The binder covered a largely helical surface on the MyTH4 domain of human unconventional myosin-XV, where a patch of aliphatic and aromatic side chains was bordered by charged residues and two loops. All structures and outcomes described here were computed, so the effects on binding, however reasonable they seem, remain unmeasured predictions.

Target sequence: MLTVPLRTPLTQLPAEHHAEAVSIFKLILRFMGDPHLHGARENIFGNYIVQKGLAVPELRDEILAQLANQVWHNHNAHNAERGWLLLAACLSGFAPSPCFNKYLLKFVSDYGRNGFQAVCQHRLMQAMGRAQQQGSGAARTLPPTQLEWTATY

Starting binder sequence: SEEIKKRIEKGLDDTLYFLLNLKREILDDEAYEILEQANNIQHALALYGDDEEALEEIEKAFKKNIKAFKKWVEENKERIAQ

Predicted structure:
Amino acid sequence: MLTVPLRTPLTQLPAEHHAEAVSIFKLILRFMGDPHLHGARENIFGNYIVQKGLAVPELRDEILAQLANQVWHNHNAHNAERGWLLLAACLSGFAPSPCFNKYLLKFVSDYGRNGFQAVCQHRLMQAMGRAQQQGSGAARTLPPTQLEWTATY
Amino acid sequence: SEEIKKRIEKGLDDTLYFLLNLKREILDDEAYEILEQANNIQHALALYGDDEEALEEIEKAFKKNIKAFKKWVEENKERIAQ
């Protein structure tokens, strides 16, 4: 878990995506740690991150890796729970690449808690199923609605 | 058309990127209204963007939102620069 902004991406990304990866990490930190994010404001930040992964497939593994890194050994229960929420929201929209998917599934299975293990496993399997049937670009066309955000809890 | 959809998508993405990367204390209620409307327009575009009548209304909402965004940025220029 990192408490300061990233300087470079966690994954190998084309240089044109490096600034966006750093920006996304800052937004992940704000989503997880900002006590003023709830309701519509929560959806705004979460949906931007999810939408970015939907629109830019090259960022999908980076976003998922950043979230896994932030919930890994995160002893702040509220902060970690918000990280798991955002991870689940991303998995409702897109899958990791084939190279990353089994590592992420193992991570979720080993460290998921408070119901997020089952939710993230299910969403990951659904996203991988869509990608397998429709190719690597297959993803949801829409970020989660406010009802879907609420229903995840 | 596809060109109009891409223009709207780009403009919404730029608005969201700019505002969400500001420090938390700079974002006031008006900024959050602009952000919320940007999210609503993204959703409408994804659902109804292939319907030309709906796209026309979506573009009107987008133009109104981008105007509000530009006005907000100008009004808050000095706070943003800090």

Target residues are identified as such throughout, and all others belong to the 82-residue minibinder. On its first helix, L16 and L20 lay against target Y48, and D13 formed a salt bridge with target K52. The following loop met target R30, D34 and H36, and the second helix ran past target R41 and I44 to target L142. Each design was made from, and compared with, the current lead, initially the starting binder.

## Design 1: R24D

The loop mutation R24D ranked higher than the starting binder. R24 had paired with target D34 and rested against target H36. The aspartate instead formed a salt bridge with target R30, and E36 gained contact with target I44. These gains apparently outweighed the like charge of nearby target D34, and the design became the current lead.

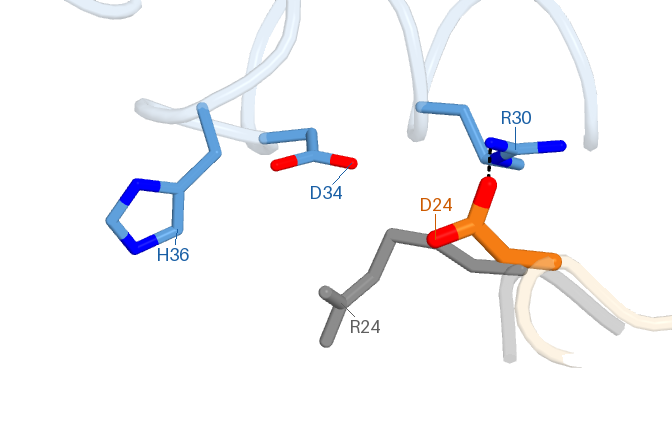
R24D beside target R30, D34 and H36, with the old side chain in gray, the new one in orange and target residues in blue. The close-ups each come from a single predicted structure, whose polar contacts are dashed; the description keeps to bonds found in a majority of the models.

## Design 2: N39Y

With N39Y, in the second helix, predicted affinity fell sharply. The asparagine had only grazed target N43, I44 and N47, whereas the tyrosine lay against target N47 and hydrogen-bonded to it. Y17 also reached target Y48, but D24 lost its salt bridge to target R30. The bulky ring may have shifted the binder, and it was not retained.

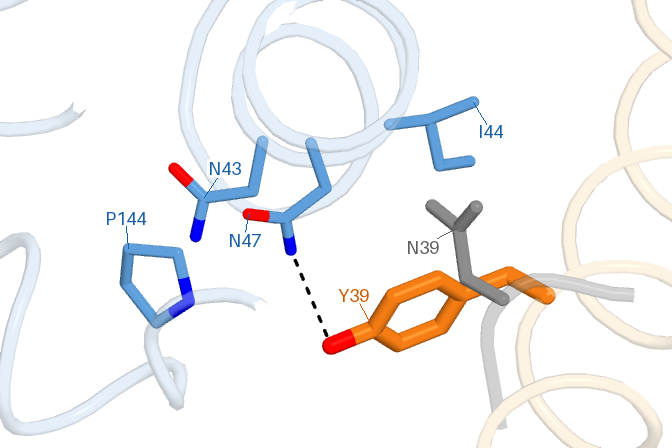
N39Y with target N43, I44, N47 and P144.

## Design 3: N21H and Y32W

The calculation favored the combination of N21H and Y32W. In the first helix, H21 preserved the hydrogen bond to target S23 and added contact with target L27. In the second, Y32 had engaged only target R41, while the larger indole also covered target L37 and I44, plausibly burying more nonpolar surface. Y17, L20 and D24 lost their packing against target E20, L27 and R30, respectively. Both mutations were carried forward, although this comparison could not separate their contributions.

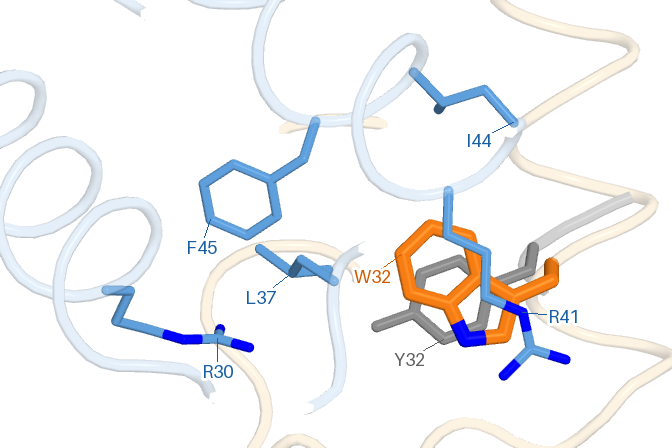
Y32W with target R30, L37, R41, I44 and F45.

## Design 4: L16P and W32F

Together, L16P and W32F ranked far below the current lead. Proline gave up the contact between L16 and target Y48 and, lacking a backbone amide hydrogen, may have distorted the first helix. F32 touched target R41, I44 and F45 but no longer reached target L37, and H21 lost its hydrogen bond to target S23. Either mutation could have been responsible, and neither was kept.

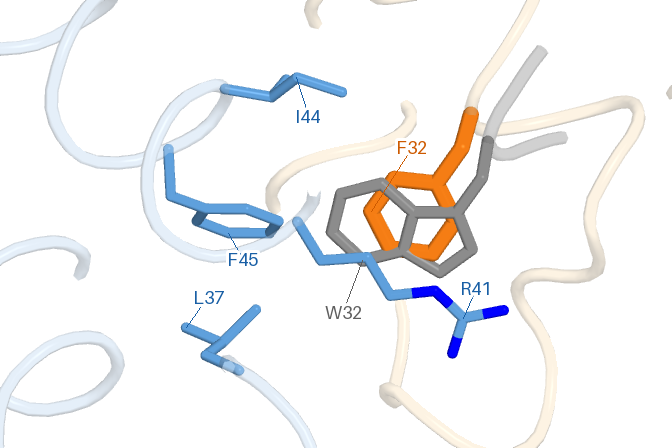
W32F with target L37, R41, I44 and F45.

## Design 5: D13Y and W32D

The pair D13Y and W32D was strongly disfavored by the calculation and was discarded. The binder could not be placed reliably, so its new contacts were unknown. The mutations removed both the charge that had paired with target K52 and the ring that had covered target L37, R41 and I44, possibly undermining both helices' hold on the target.

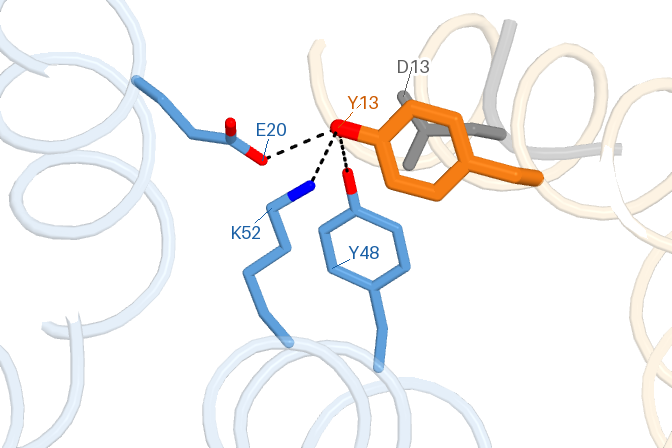
D13Y with target E20, Y48 and K52.

## Design 6: D24R

The reversion D24R raised predicted affinity slightly. In the current lead, D24 had lain against the like-charged target D34 and no longer packed against target R30. Arginine kept the contact with target D34 and presumably relieved the repulsion, suggesting that the preferred charge here depended on the rest of the interface. R24 was carried forward with H21 and W32.

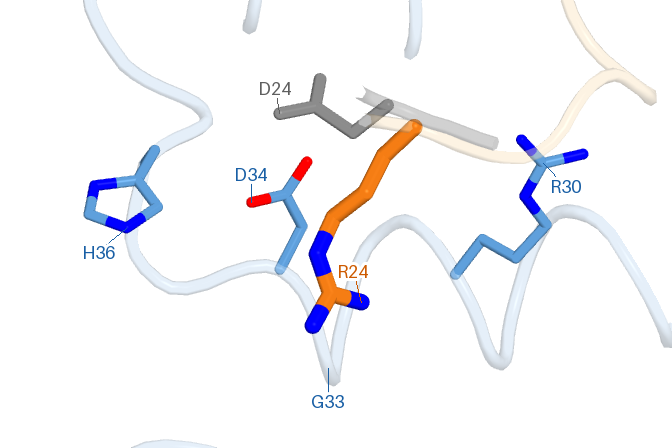
D24R with target R30, G33, D34 and H36.

## Design 7: H21S

H21S, at the end of the first helix, ranked higher and joined the current lead. Serine retained the backbone hydrogen bond with target R30 but gave up the histidine's contacts with target S23 and L27. Meanwhile, D13 settled against target Y48 and hydrogen-bonded to it, though it also approached the like charge of target E20. A smaller side chain may have let the helix seat more favorably.

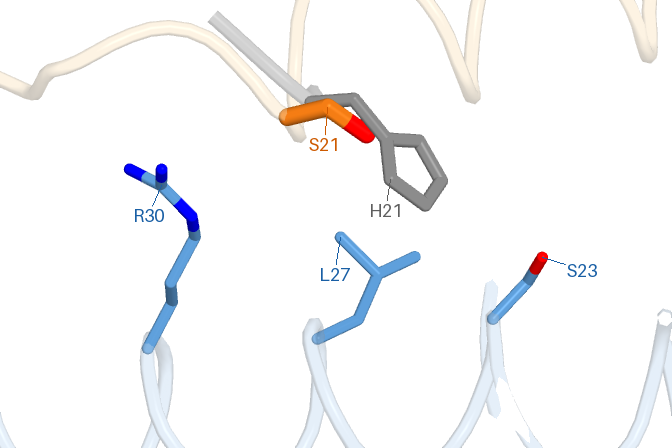
H21S with target S23, L27 and R30.

## Design 8: Y17M

Predicted affinity was essentially unchanged by Y17M. Like tyrosine, the flexible methionine reached from the first helix to target S23 and L27, and it also touched target Y48. L20 gained contact with target L27, while R24 lost its salt bridge to target D34 and its contact with target H36. Gains and losses may have cancelled, and Y17 was retained.

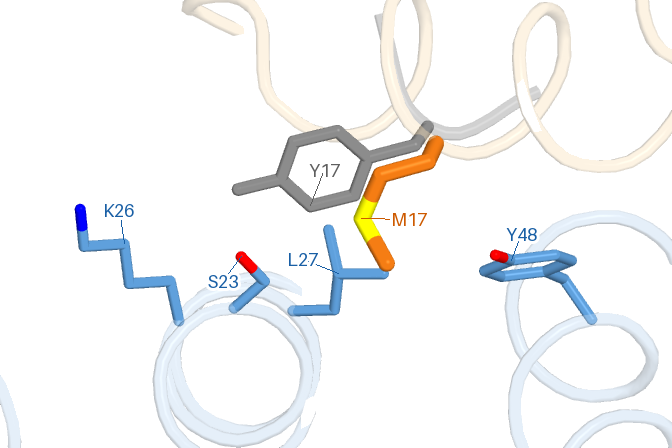
Y17M with target S23, K26, L27 and Y48.

## Design 9: W32Y

Restoring the starting tyrosine with W32Y lowered predicted affinity. Y32 held on to target R41 but did not cover target L37 or I44, and both E36 and N39 lost contact with target I44. This single mutation isolated the advantage of tryptophan, which probably lay in its broader nonpolar coverage. W32 stayed in the current lead.

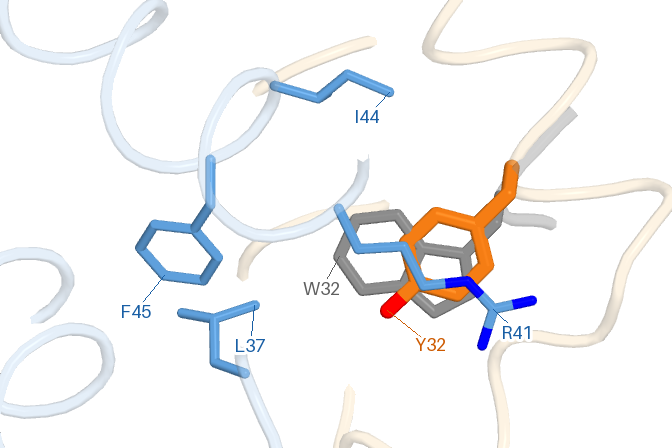
W32Y with target L37, R41, I44 and F45.

## Design 10: R24L

R24L ranked about level with the current lead. Leucine gave up the salt bridge to target D34 and the contact with target H36, and nestled among target R30, D34, L37 and F45. Nonpolar packing seemed to compensate for the lost ion pair, but the mutation was not adopted.

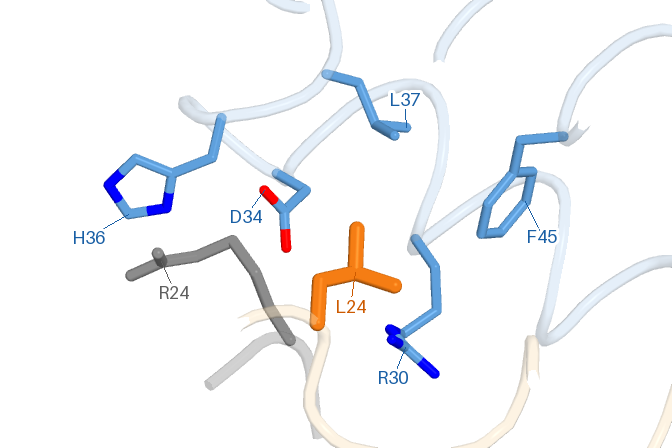
R24L with target R30, D34, H36, L37 and F45.

## Design 11: Y17V and L20I

Predicted affinity dropped steeply when Y17V and L20I were combined. Y17 had covered target S23 and L27, and L20 had covered target F45 and Y48, but the mutant yielded no trustworthy binding arrangement for comparison. Both new residues are beta-branched, which could have altered packing or destabilized the first helix. Their effects were not separable, and both were dropped.

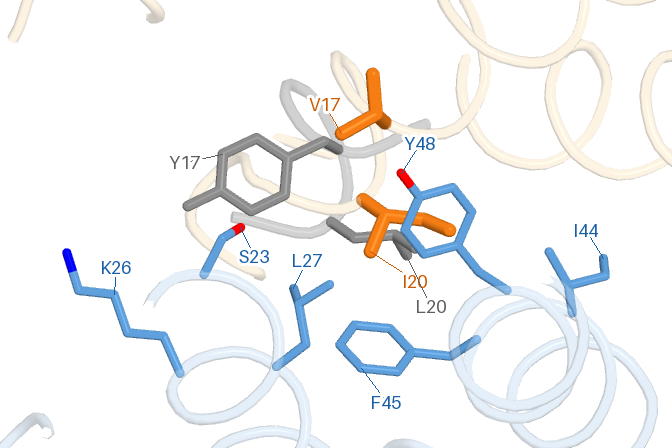
Y17V and L20I with target S23, K26, L27, I44, F45 and Y48.

## Design 12: S21N and N39Q

The design carrying S21N and N39Q ranked much lower and was set aside. N21 preserved the backbone hydrogen bond with target R30, and Q39 stayed against target I44 while adding a hydrogen bond to its backbone, so the local contacts did not explain the result. Elsewhere, packing was lost between D13 and target Y48 and between Y17 and target L27, hinting that one or both larger side chains displaced the first helix.

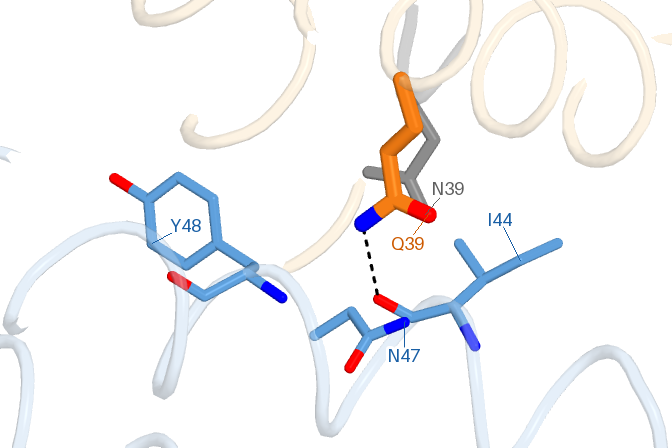
N39Q with target I44, N47 and Y48.

## Design 13: R24P

The calculation was indifferent to R24P. Proline still touched target D34, without the arginine's salt bridge or its contact with target H36. Those interactions therefore appeared dispensable, and the loop seemed able to accommodate a constrained backbone. The current lead kept R24.

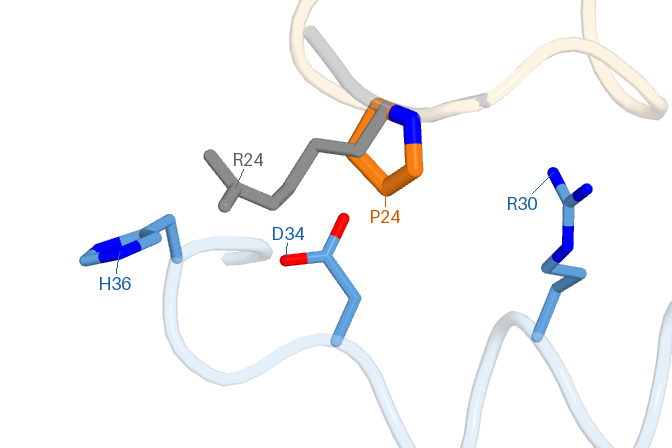
R24P with target R30, D34 and H36.

## Design 14: A46L

A46L, in the second helix, left the ranking about the same. Alanine had only brushed target T141 and L142, whereas leucine made firmer contact with target L142. R24, however, lost its salt bridge to target D34 and its contact with target H36. Extra bulk at this edge of the interface brought no evident net benefit and was not carried forward.

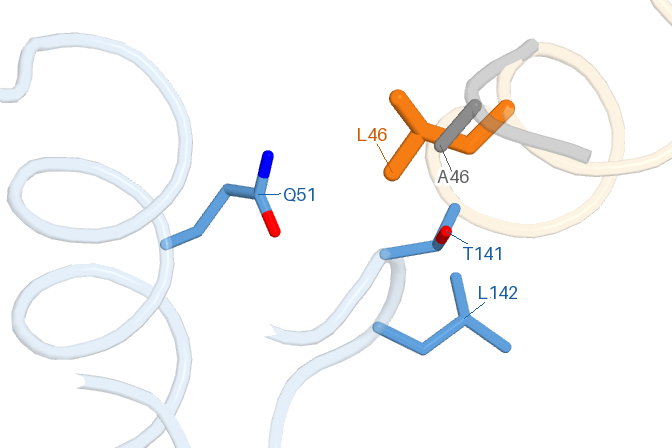
A46L with target Q51, T141 and L142.

## Design 15: D13G and L22E

Combining D13G with L22E caused a large fall in predicted affinity. Glycine lost the salt bridge to target K52 and the hydrogen bond to target Y48, which it now scarcely reached, and its flexibility may have loosened the helix. In the loop, E22 maintained the backbone hydrogen bond with target R30. The contacts pointed toward D13G, although a cost from the new charge at position 22 could not be excluded. Neither mutation was retained.

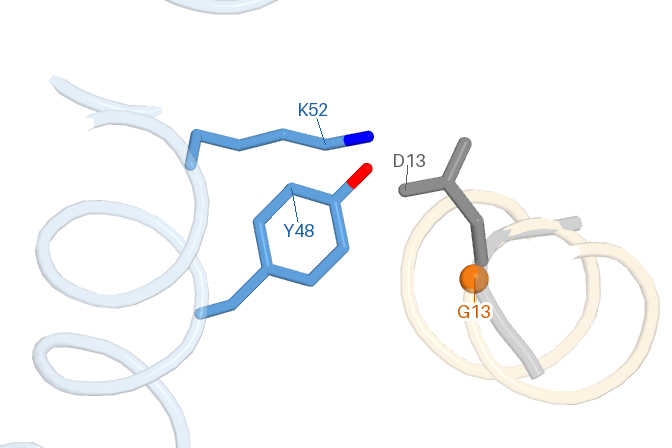
D13G with target Y48 and K52.

## Design 16: W32F

On its own, W32F was heavily disfavored by the calculation. Phenylalanine contacted only target R41, losing target L37 and I44, and E36 and N39 also came away from target I44. As with tyrosine, a single aromatic ring seemed too small to span this patch. The current lead was unchanged.

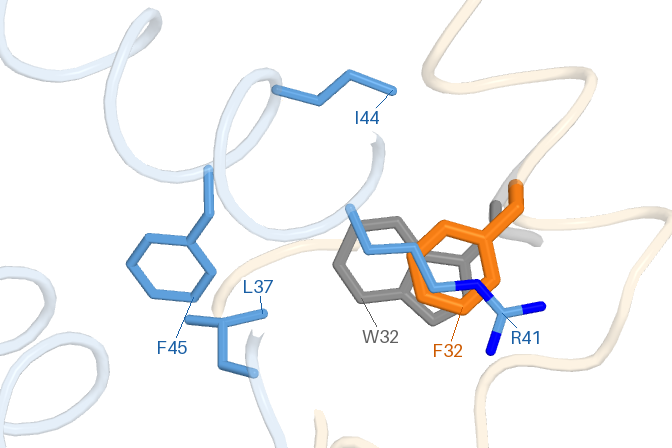
W32F with target L37, R41, I44 and F45.

## Design 17: Q42S

Q42S ranked lower than the current lead. Glutamine had extended from the second helix to rest against target Q51, whereas serine made no persistent target contact and was probably too short to bridge the gap. N39 also lost contact with target I44, and R24 with target H36. Q42 was kept.

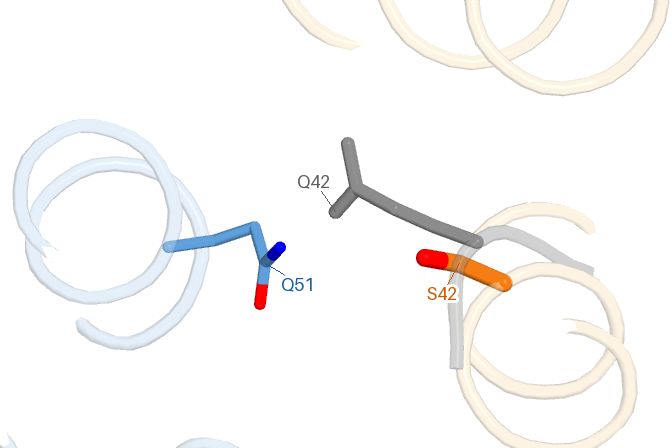
Q42S with target Q51.

## Design 18: W32M

Predicted affinity fell markedly with W32M, which was not adopted. Of the tryptophan's partners, methionine retained only target R41. R24 and L27 also came against that arginine, but the salt bridges from D29 to target R41 and from R24 to target D34 were lost. A flexible nonpolar chain apparently could not replace the broad, rigid indole.

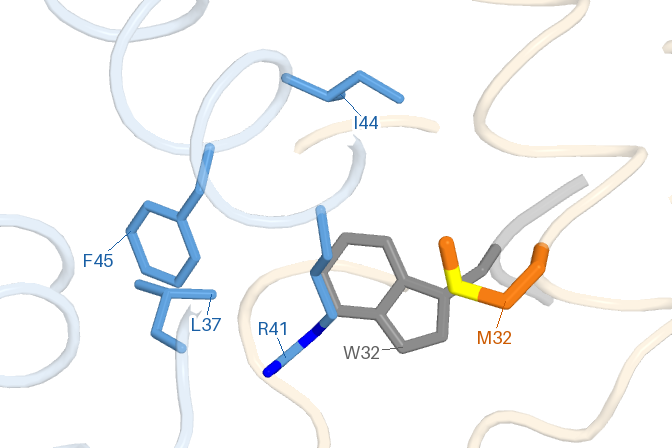
W32M with target L37, R41, I44 and F45.

## Design 19: Q42H

The calculation disfavored Q42H, and the glutamine remained. Histidine preserved the contact with target Q51 and added a hydrogen bond to it, so the local interactions did not account for the decline. The cost may have arisen in the loop, where L22 lost its backbone hydrogen bond with target R30 and R24 lost contact with target H36.

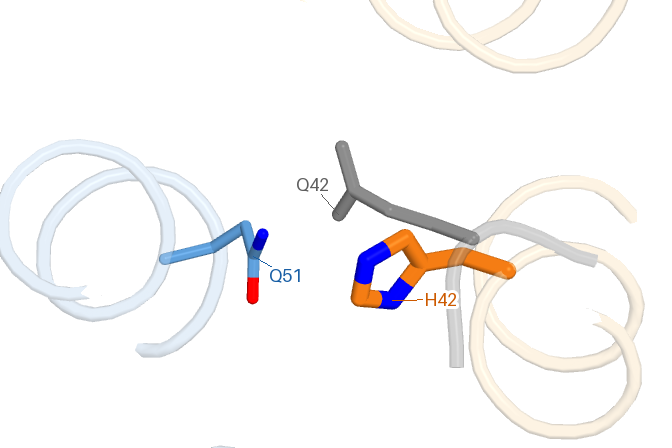
Q42H with target Q51.

## Final design and interface preferences

The best binder overall was design 7, which ranked far above the starting binder and had a confidently predicted interface. Because position 24 had reverted to arginine, it differed from the start only by N21S and Y32W.

Final binder sequence: SEEIKKRIEKGLDDTLYFLLSLKREILDDEAWEILEQANNIQHALALYGDDEEALEEIEKAFKKNIKAFKKWVEENKERIAQ

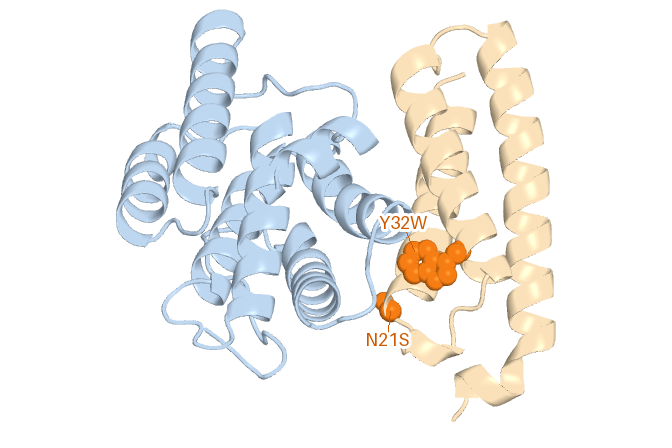
The final complex, with the target in pale blue, the binder in pale orange and the side chains that differ from the start, S21 and W32, as orange spheres.

The predictions favored a binder that covered the target's nonpolar patch with both helices. The clearest preference was for tryptophan at position 32, spanning target L37, R41 and I44; tyrosine ranked lower, and phenylalanine and methionine far lower. On the first helix, the favored arrangement placed L16 and L20 against target Y48, tyrosine or methionine at position 17 over target L27, and a small serine at position 21. Acidic D13 and D29 flanked this core, pairing with target K52 and R41, and glutamine at position 42 suited target Q51 better than serine or histidine did. Position 24 accepted arginine, leucine or proline, and position 46 alanine or leucine.

The predictions argued against enlarging N39 to tyrosine, even for an added hydrogen bond. On the weaker evidence of paired mutations, they also argued against glutamine at position 39, removal of the acid at position 13, and proline, glycine or beta-branched residues on the binding face of the first helix.